Mutating a nanobody against a clostridial anti-sigma factor antagonist

The starting design was a nanobody modelled against an anti-sigma factor antagonist from Clostridia, with all three of its CDR loops touching a largely helical patch. Every structure and every statement about binding here comes from computation, not from experiment.

Target sequence: MRLLHKKIGNTLVIRPEGELDMSVAEPFRQGVDQLLEQHPGCDLCLDLEAVSFIDSSGLGVILGRYKKLSATRLKMSICSPRPPVKRILELSGVMRIMPVYDSLEQLAQM

Starting nanobody: QVQLVESGGGLVQAEGSLRLSCLVSGDISSIYVLGWYRQAPGKQREFVARILFVDITEYADSVRGRFTISKDNSKKTLYLQMGSLQPEDTAVYYCRLEAYGSYWGQGTQVTVSS

Folding the sequences together gives this model.
């Protein structure tokens, strides 16, 4: 899976697109891990502006990356979730364990 | 479809313990919260405990410190370990899965005698 990405300070920003469901969960996980290996020591932000839907498989990838980064004292955040996705992040508890920003600009101001 | 089957209820004396199980089957791809509720005769169904997708647990004040919710994803099973049981804990206990809607089990009776 090819992922758009860029760095803002010491944060690797990855922007997946479409539906984060069972059909793409493993390629998505592998793509994120590859980028993290290419940028060691960076925090991670997932830019969800282009994500229309997420299910428990997609959430599992997010949580797995969160646990991986936390083990090495790196931080993870999310930015720009659309309203339906933001509600899922809230109900699932993801917003209780990592920052969720309304826009990428909020991340850049930190 | 999602199906929930509770087990482990029964009659127990005060200060006793029970472990409830809830076997989950079907398509769980959109499930975000797992929990237990209970309903005593003549009362409304009330929240007991839940575990969020990110493994955060929450408890009703009346059971905090006495009950423990857990799950085993490999067995697709939700558990409620109930300790220090009191007669006020007597109720039908229901397993609940929350997604875009709610799924409920048929319930298991727990009776705590004094």
């Amino acid at each position: 899976m090819r992922l758009l990405h860029k760095k803002i300070g010491n944060t690797l920003v990855i922007r997946p697109e479409g539906e984060l469901d069972m059909s793409v969960a493993e390629p998505f996980r592998q793509g994120v891990d590859q980028l993290l290996e290419q940028h060691p020591g960076c925090d991670l932000c997932l830019d969800l502006e282009a994500v229309s839907f997420i299910d428990s498989s997609g959430l599992g990838v997010i949580l797995g990356r969160y646990k991986k980064l936390s083990a090495t004292r790196l931080k993870m955040s999310i930015c720009s979730p659309r309203p339906p996705v933001k509600r899922i992040l809230e109900l699932s508890g993801v917003m209780r364990i990592m920052p969720v920003y309304d826009s990428l600009e909020q991340l850049a101001q930190m | 479809q999602v199906q929930l089957v509770e087990s482990g209820g029964g009659l127990v004396q005060a200060e006793g313990s029970l472990r409830l199980s809830c076997l989950v089957s079907g398509d769980i791809s959109s499930i975000y919260v797992l929990g237990w509720y209970r309903q005593a005769p003549g009362k409304q169904r009330e929240f007991v405990a839940r575990i969020l997708f990110v493994d955060i647990t929450e408890y009703a004040d009346s059971v905090r410190g006495r009950f423990t919710i857990s799950k085993d994803n490999s067995k697709k099973t939700l558990y409620l370990q109930m300790g220090s049981l009191q007669p006020e804990d007597t109720a039908v206990y229901y397993c609940r899965l929350e997604a875009y809607g709610s799924y409920w089990g048929q319930g298991t009776q727990v009776t705590v005698s004094s």

Residues are numbered sequentially along each chain, not by an antibody scheme. In CDR2, the nanobody's Phe53 lay against target Ser56, Leu59, Gly60, Leu63 and Ser92, and its Val54 against target Leu63, Gly93, Val94 and Ile97. Both formed backbone hydrogen bonds with the backbone of target Ser92. Nearby, the nanobody's Leu52 touched target Ser92 and Arg96, its Ile56 rested on that arginine, and its Glu58 formed a salt bridge with it.

In CDR1, the backbone of Ser29 hydrogen-bonded to target Ser56, and Tyr32 covered target Leu59 and Ile88. In CDR3, Tyr100 met Ile88 and the target's own Phe53. This design was the initial baseline, and each variant was compared with the best design up to that point. Mutations always refer to the nanobody.

The first variant changed Phe53 to Gly in CDR2, and predicted affinity decreased sharply. The ring had spanned the surface from target Ser56 to Leu63 and across to Ser92, and without it no reliable binding pose emerged. Glycine probably left that surface uncovered while making the loop more flexible.

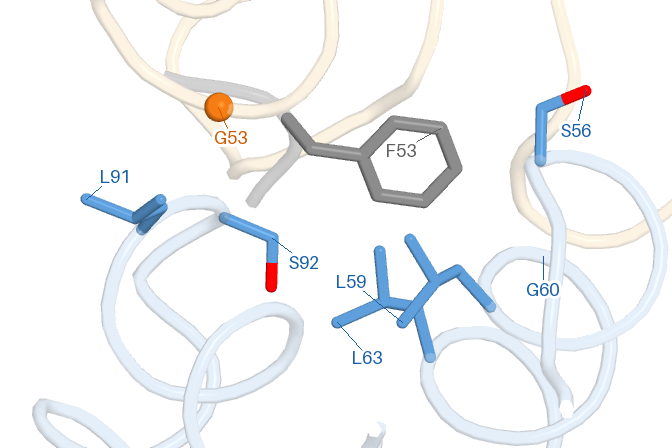
Phe53 to Gly beside target Ser56, Leu59, Gly60, Leu63, Leu91 and Ser92, with the old side chain in gray, the new residue in orange and target residues in blue. Dashes in these pictures mark polar contacts in a single prediction; only those that persist from model to model count as bonds in the text.

With Phe53 to Ile, the variant underperformed badly in silico and could not be placed on the target with confidence. Isoleucine is hydrophobic, but it is shorter and branches close to the backbone. It may have been unable to copy the flat ring's fit over target Leu59 and Gly60.

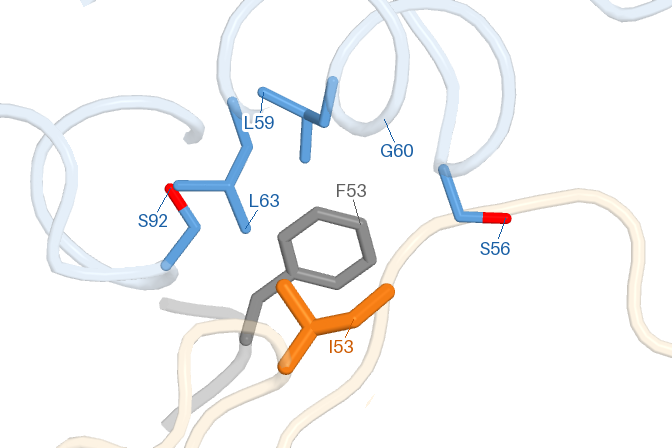
Phe53 to Ile, overlaid on the baseline pose near target Leu59, Gly60 and Leu63.

Phe53 to Asp was expected to hurt greatly, and it too gave no dependable pose. A carboxylate gives up favorable interactions with water when buried, and the surface around target Leu59 and Leu63 offered no positive charge in return.

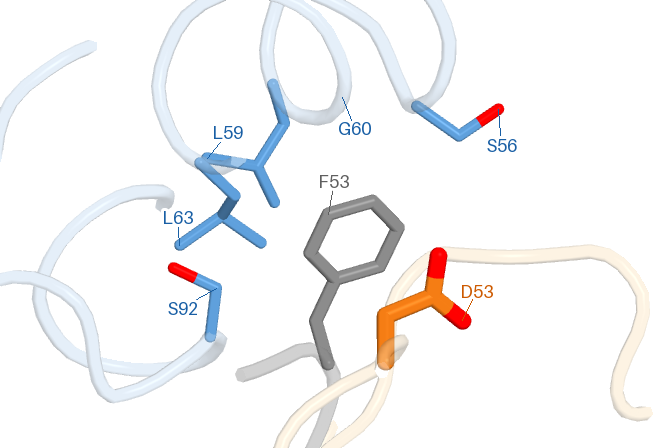
Phe53 to Asp among target Ser56, Leu59, Gly60, Leu63 and Ser92.

In CDR1, Ser30 to Met increased predicted affinity. The serine had only grazed target Ser56, whereas the methionine reached the target's Phe53, in a loop. A long, flexible, nonpolar side chain can settle against an aromatic ring, and this added contact plausibly explained the gain. Met30 was carried into the baseline.

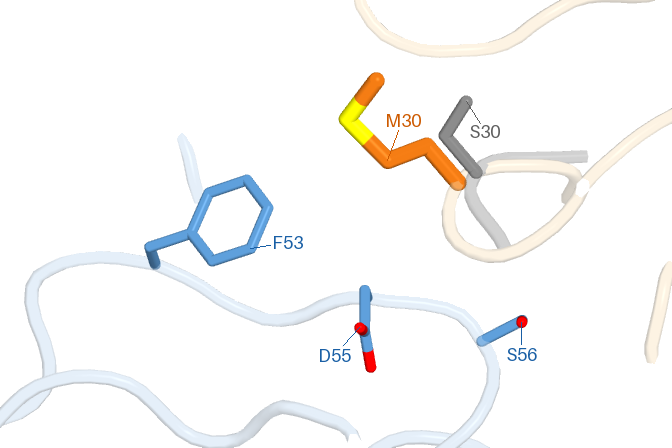
Ser30 to Met with target Phe53, Asp55 and Ser56.

When Val54 was changed to Ser in CDR2, the modelled interface deteriorated severely. Valine had nestled against target Leu63, Gly93 and Val94, but the serine variant had no trustworthy pose. Serine is smaller and more polar, and it presumably filled too little of this hydrophobic niche.

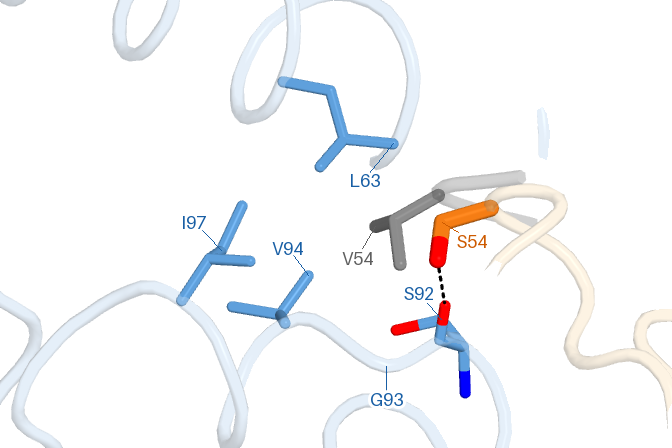
Val54 to Ser near target Leu63, Gly93, Val94 and Ile97.

Phe53 to Leu caused a steep drop in predicted affinity. The ring's contacts with target Ser56, Leu59, Gly60 and Ser92 gave way to an uncertain placement of the whole nanobody. Leucine often stands in well for phenylalanine, so this result, together with the isoleucine one, suggested that the site needed a particular shape as well as hydrophobicity.

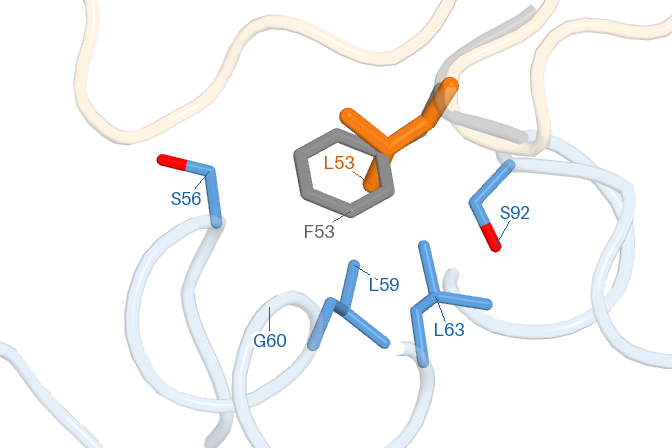
Phe53 to Leu beside target Ser56, Leu59, Gly60, Leu63 and Ser92.

Further along CDR2, Ile56 to Val underperformed the baseline in silico. Isoleucine had leaned on target Arg96, while valine, one carbon shorter, hardly reached it. The stem of an arginine side chain is a useful nonpolar surface, and losing contact with this residue was the likely cost.

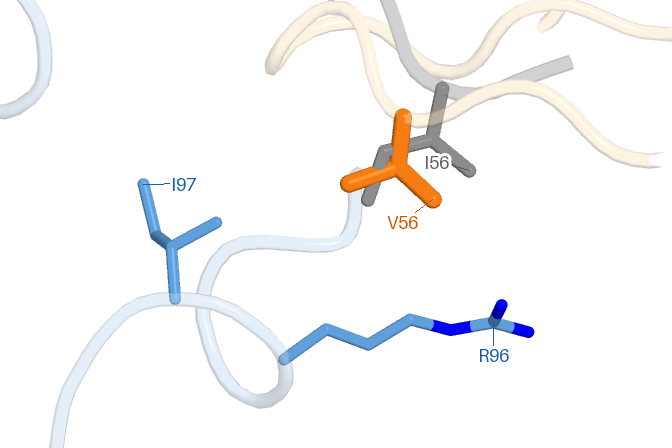
Ile56 to Val next to target Arg96 and Ile97.

Ile56 to Phe was also expected to hurt. The ring kept the contact with target Arg96 and added one with Ile97, so the contacts alone did not explain the decline. The bulkier group may have fitted less comfortably, a reminder that touching more residues need not make a better interface.

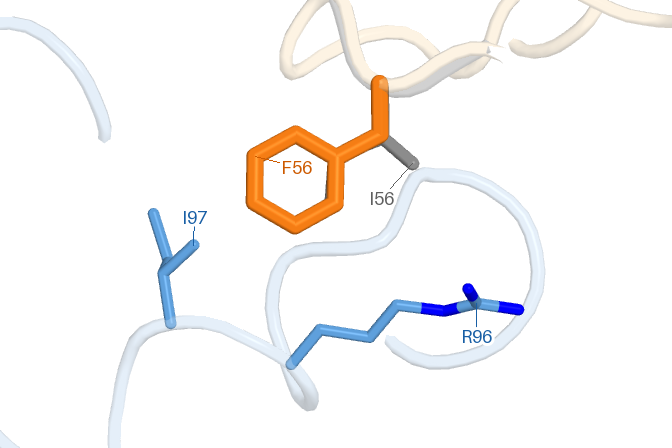
Ile56 to Phe next to target Arg96 and Ile97.

Changing Tyr32 to Phe in CDR1 improved the modelled interface. The ring still covered target Leu59 and Ile88 and now also met Asp55 and Ser56, while the backbone of the nanobody's Ile28 gained a hydrogen bond to target Ser56. The tyrosine hydroxyl had shown no hydrogen bond to the target, and removing it may have let the ring and its loop settle closer. The baseline now held Met30 and Phe32.

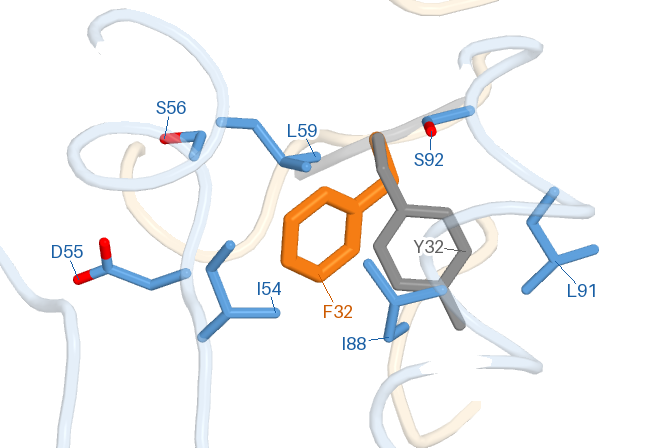
Tyr32 to Phe among target Asp55, Ser56, Leu59 and Ile88.

Leu52 to Asn, in CDR2, lowered predicted affinity by a wide margin. Leucine had rested against target Arg96 in this baseline, and no convincing pose was found with asparagine. The two side chains are similar in size, so the polar amide was probably a poor substitute for leucine's nonpolar tip.

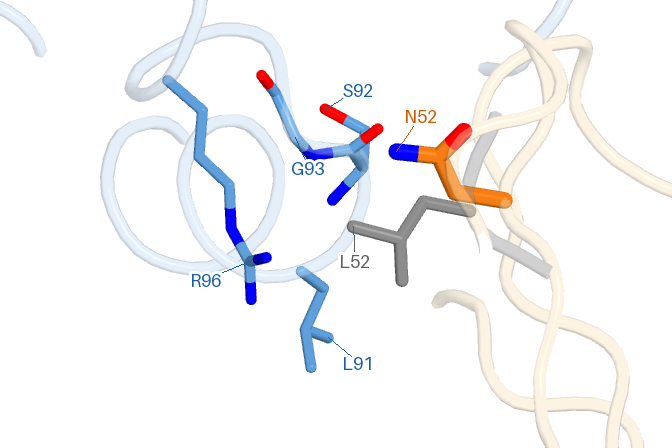
Leu52 to Asn, overlaid on the baseline pose near target Leu91, Ser92, Gly93 and Arg96.

Phe53 to Trp strongly underperformed in silico. Tryptophan touched the same target residues as phenylalanine and kept the backbone hydrogen bond with Ser92, but contacts were lost elsewhere. The nanobody's Ile28 and Phe32 both parted from target Ser56, and its Val54 from target Leu63. The larger ring system seemed to fit only by displacing its neighbors.

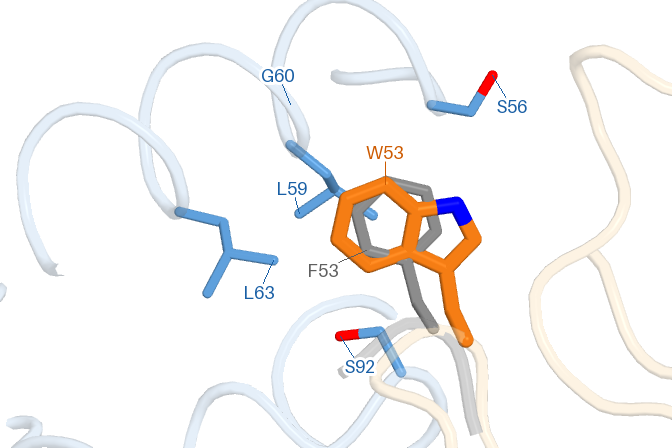
Phe53 to Trp against target Ser56, Leu59, Gly60, Leu63 and Ser92.

Replacing Glu58 with Ser, at the far end of CDR2, was expected to hurt substantially. Glutamate had formed the salt bridge with target Arg96, and the variant had no well-defined pose. Serine has neither the charge nor the reach for that pairing, which suggested that the salt bridge helped hold the loop on the target.

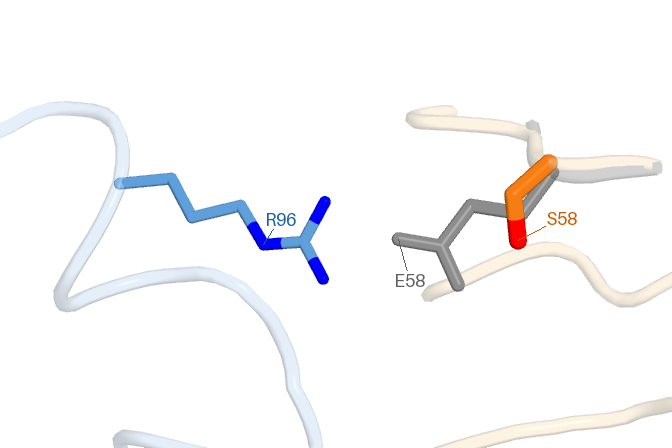
Glu58 to Ser, overlaid on the baseline pose beside target Arg96.

The modelled interface deteriorated markedly with Ile56 to Pro. Proline made no consistent target contact where isoleucine had met Arg96, and the nanobody's Arg50 came close to that arginine, bringing positive charges together. Its Tyr100 picked up target Pro84, but its Ile28 lost the hydrogen bond to target Ser56. Proline restricts the backbone and may have reshaped CDR2 enough to shift the whole nanobody.

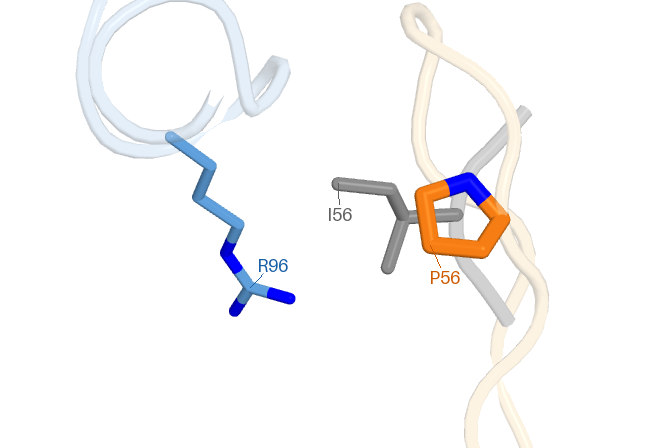
Ile56 to Pro beside target Arg96.

For Val54 to Phe, predicted affinity fell steeply and no credible pose remained. Valine had fitted among target Leu63, Gly93, Val94 and Ile97 while its backbone bonded to Ser92. A phenyl ring was probably too large for a niche so close to the target backbone.

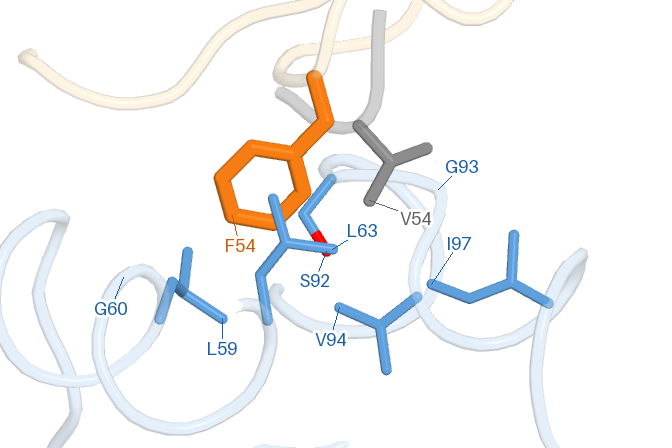
Val54 to Phe near target Leu63, Ser92, Gly93, Val94 and Ile97.

The Leu52 to Ile variant performed far below the baseline in silico. With leucine the side chain had touched target Arg96, but with isoleucine the binding mode was uncertain. Since the two are isomers, shape was the likely cause: branching next to the backbone may have crowded the loop just ahead of the nanobody's Phe53.

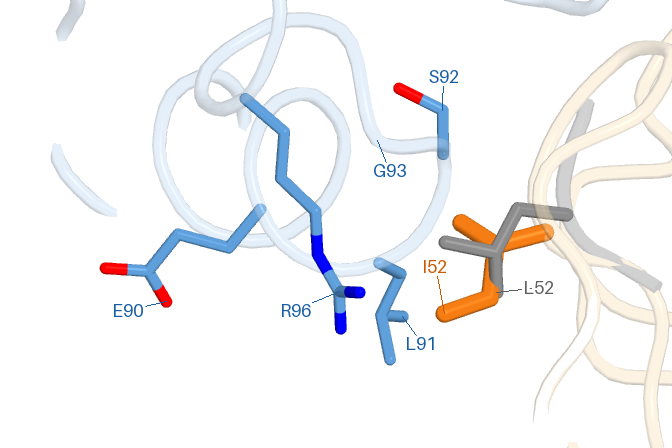
Leu52 to Ile, overlaid on the baseline pose near target Leu91, Ser92, Gly93 and Arg96.

Val54 to Thr left predicted affinity essentially unchanged. Threonine kept the contacts with target Leu63, Gly93 and Val94 and the backbone bond to Ser92, and it added a further hydrogen bond to the Ser92 backbone. However, it no longer reached Ile97, and the nanobody's Leu52 lost touch with target Arg96. Its valine-like shape probably explained why it was tolerated where serine and phenylalanine were not. The baseline retained Val54.

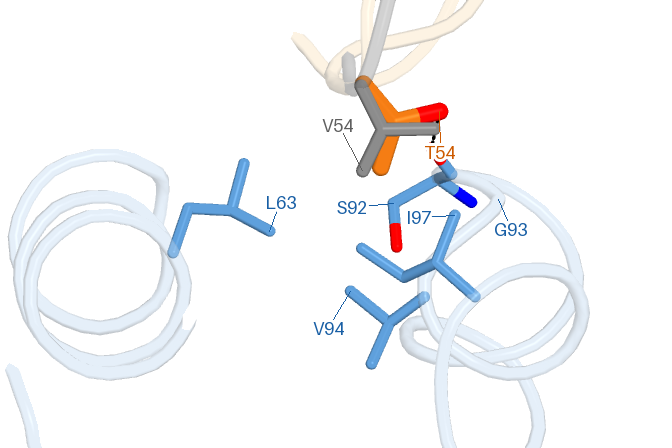
Val54 to Thr among target Leu63, Ser92, Gly93, Val94 and Ile97.

In CDR3, Ala99 to Gly produced a large increase in predicted affinity. Alanine had only brushed target Ile88 and Leu91, and glycine was just as marginal against Arg87 and Leu91. Elsewhere, the nanobody's Phe32 gained contact with target Ser92, while its Ile28 lost the hydrogen bond to target Ser56. These small changes did not account for the size of the gain, though removing the methyl group may have freed CDR3 to adopt a better-fitting conformation. Gly99 joined Met30 and Phe32 in the baseline.

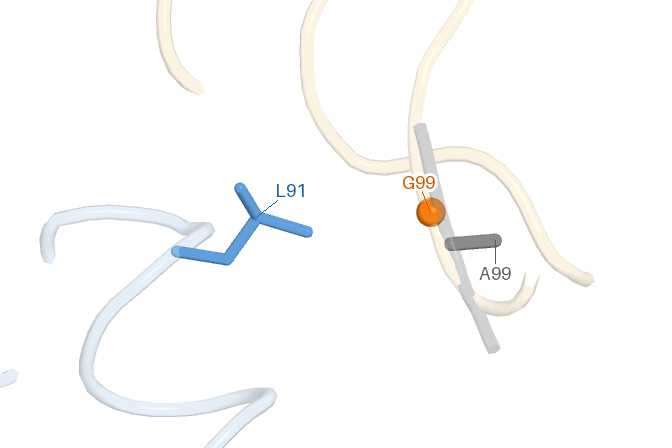
Ala99 to Gly beside target Leu91.

Leu52 to Gly was expected to hurt considerably. In this baseline, leucine lay against target Ser92 and Gly93, whereas glycine made only glancing contact with Ser92. The salt bridge between the nanobody's Glu58 and target Arg96 also disappeared. Together with the asparagine and isoleucine results, this suggested that leucine's nonpolar bulk and shape helped organize this side of CDR2.

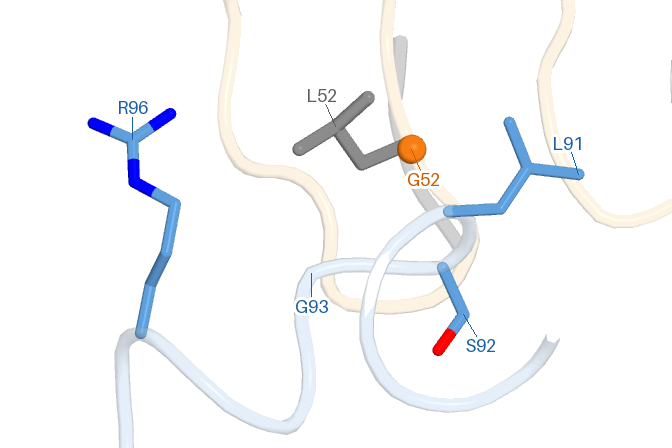
Leu52 to Gly near target Leu91, Ser92, Gly93 and Arg96.

The best design overall combined Ser30 to Met, Tyr32 to Phe and Ala99 to Gly. It far outperformed the starting nanobody in silico, and its interface was predicted with confidence. CDR2 was unchanged. Beyond the contacts already described, its Val33 and Glu98 lay against target Leu91, and its Tyr100 hydrogen-bonded to the backbone of target Ile54.

Final nanobody: QVQLVESGGGLVQAEGSLRLSCLVSGDISMIFVLGWYRQAPGKQREFVARILFVDITEYADSVRGRFTISKDNSKKTLYLQMGSLQPEDTAVYYCRLEGYGSYWGQGTQVTVSS

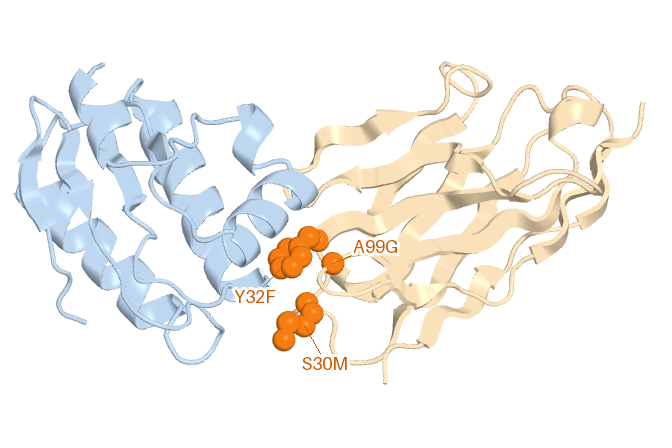
The final complex, with the target in pale blue, the nanobody in pale orange and side chains that differ from the start as orange spheres.

Against this target, the predictions favor a closely fitted CDR2 whose backbone hydrogen-bonds to target Ser92. Nanobody position 53 prefers phenylalanine over target Leu59, Gly60 and Leu63, with smaller, aliphatic, charged and larger replacements all faring much worse. Position 54 suits a compact, beta-branched side chain, valine or threonine, beside target Gly93 and Val94. Leucine at 52, isoleucine at 56 and glutamate at 58 complete the fit around target Ser92 and Arg96, with the glutamate supplying the complementary charge.

In the other loops, the predictions favor methionine at nanobody position 30 to reach the target's Phe53, a ring without a hydroxyl at 32 over target Leu59 and Ile88, and glycine at 99 near target Leu91. They argue against adding bulk to CDR2, trimming its hydrophobic side chains, putting proline at 56 or giving up the salt bridge to target Arg96. Even swaps as mild as leucine to isoleucine can be costly in that loop, and all the computed gains came from the loops on either side of it.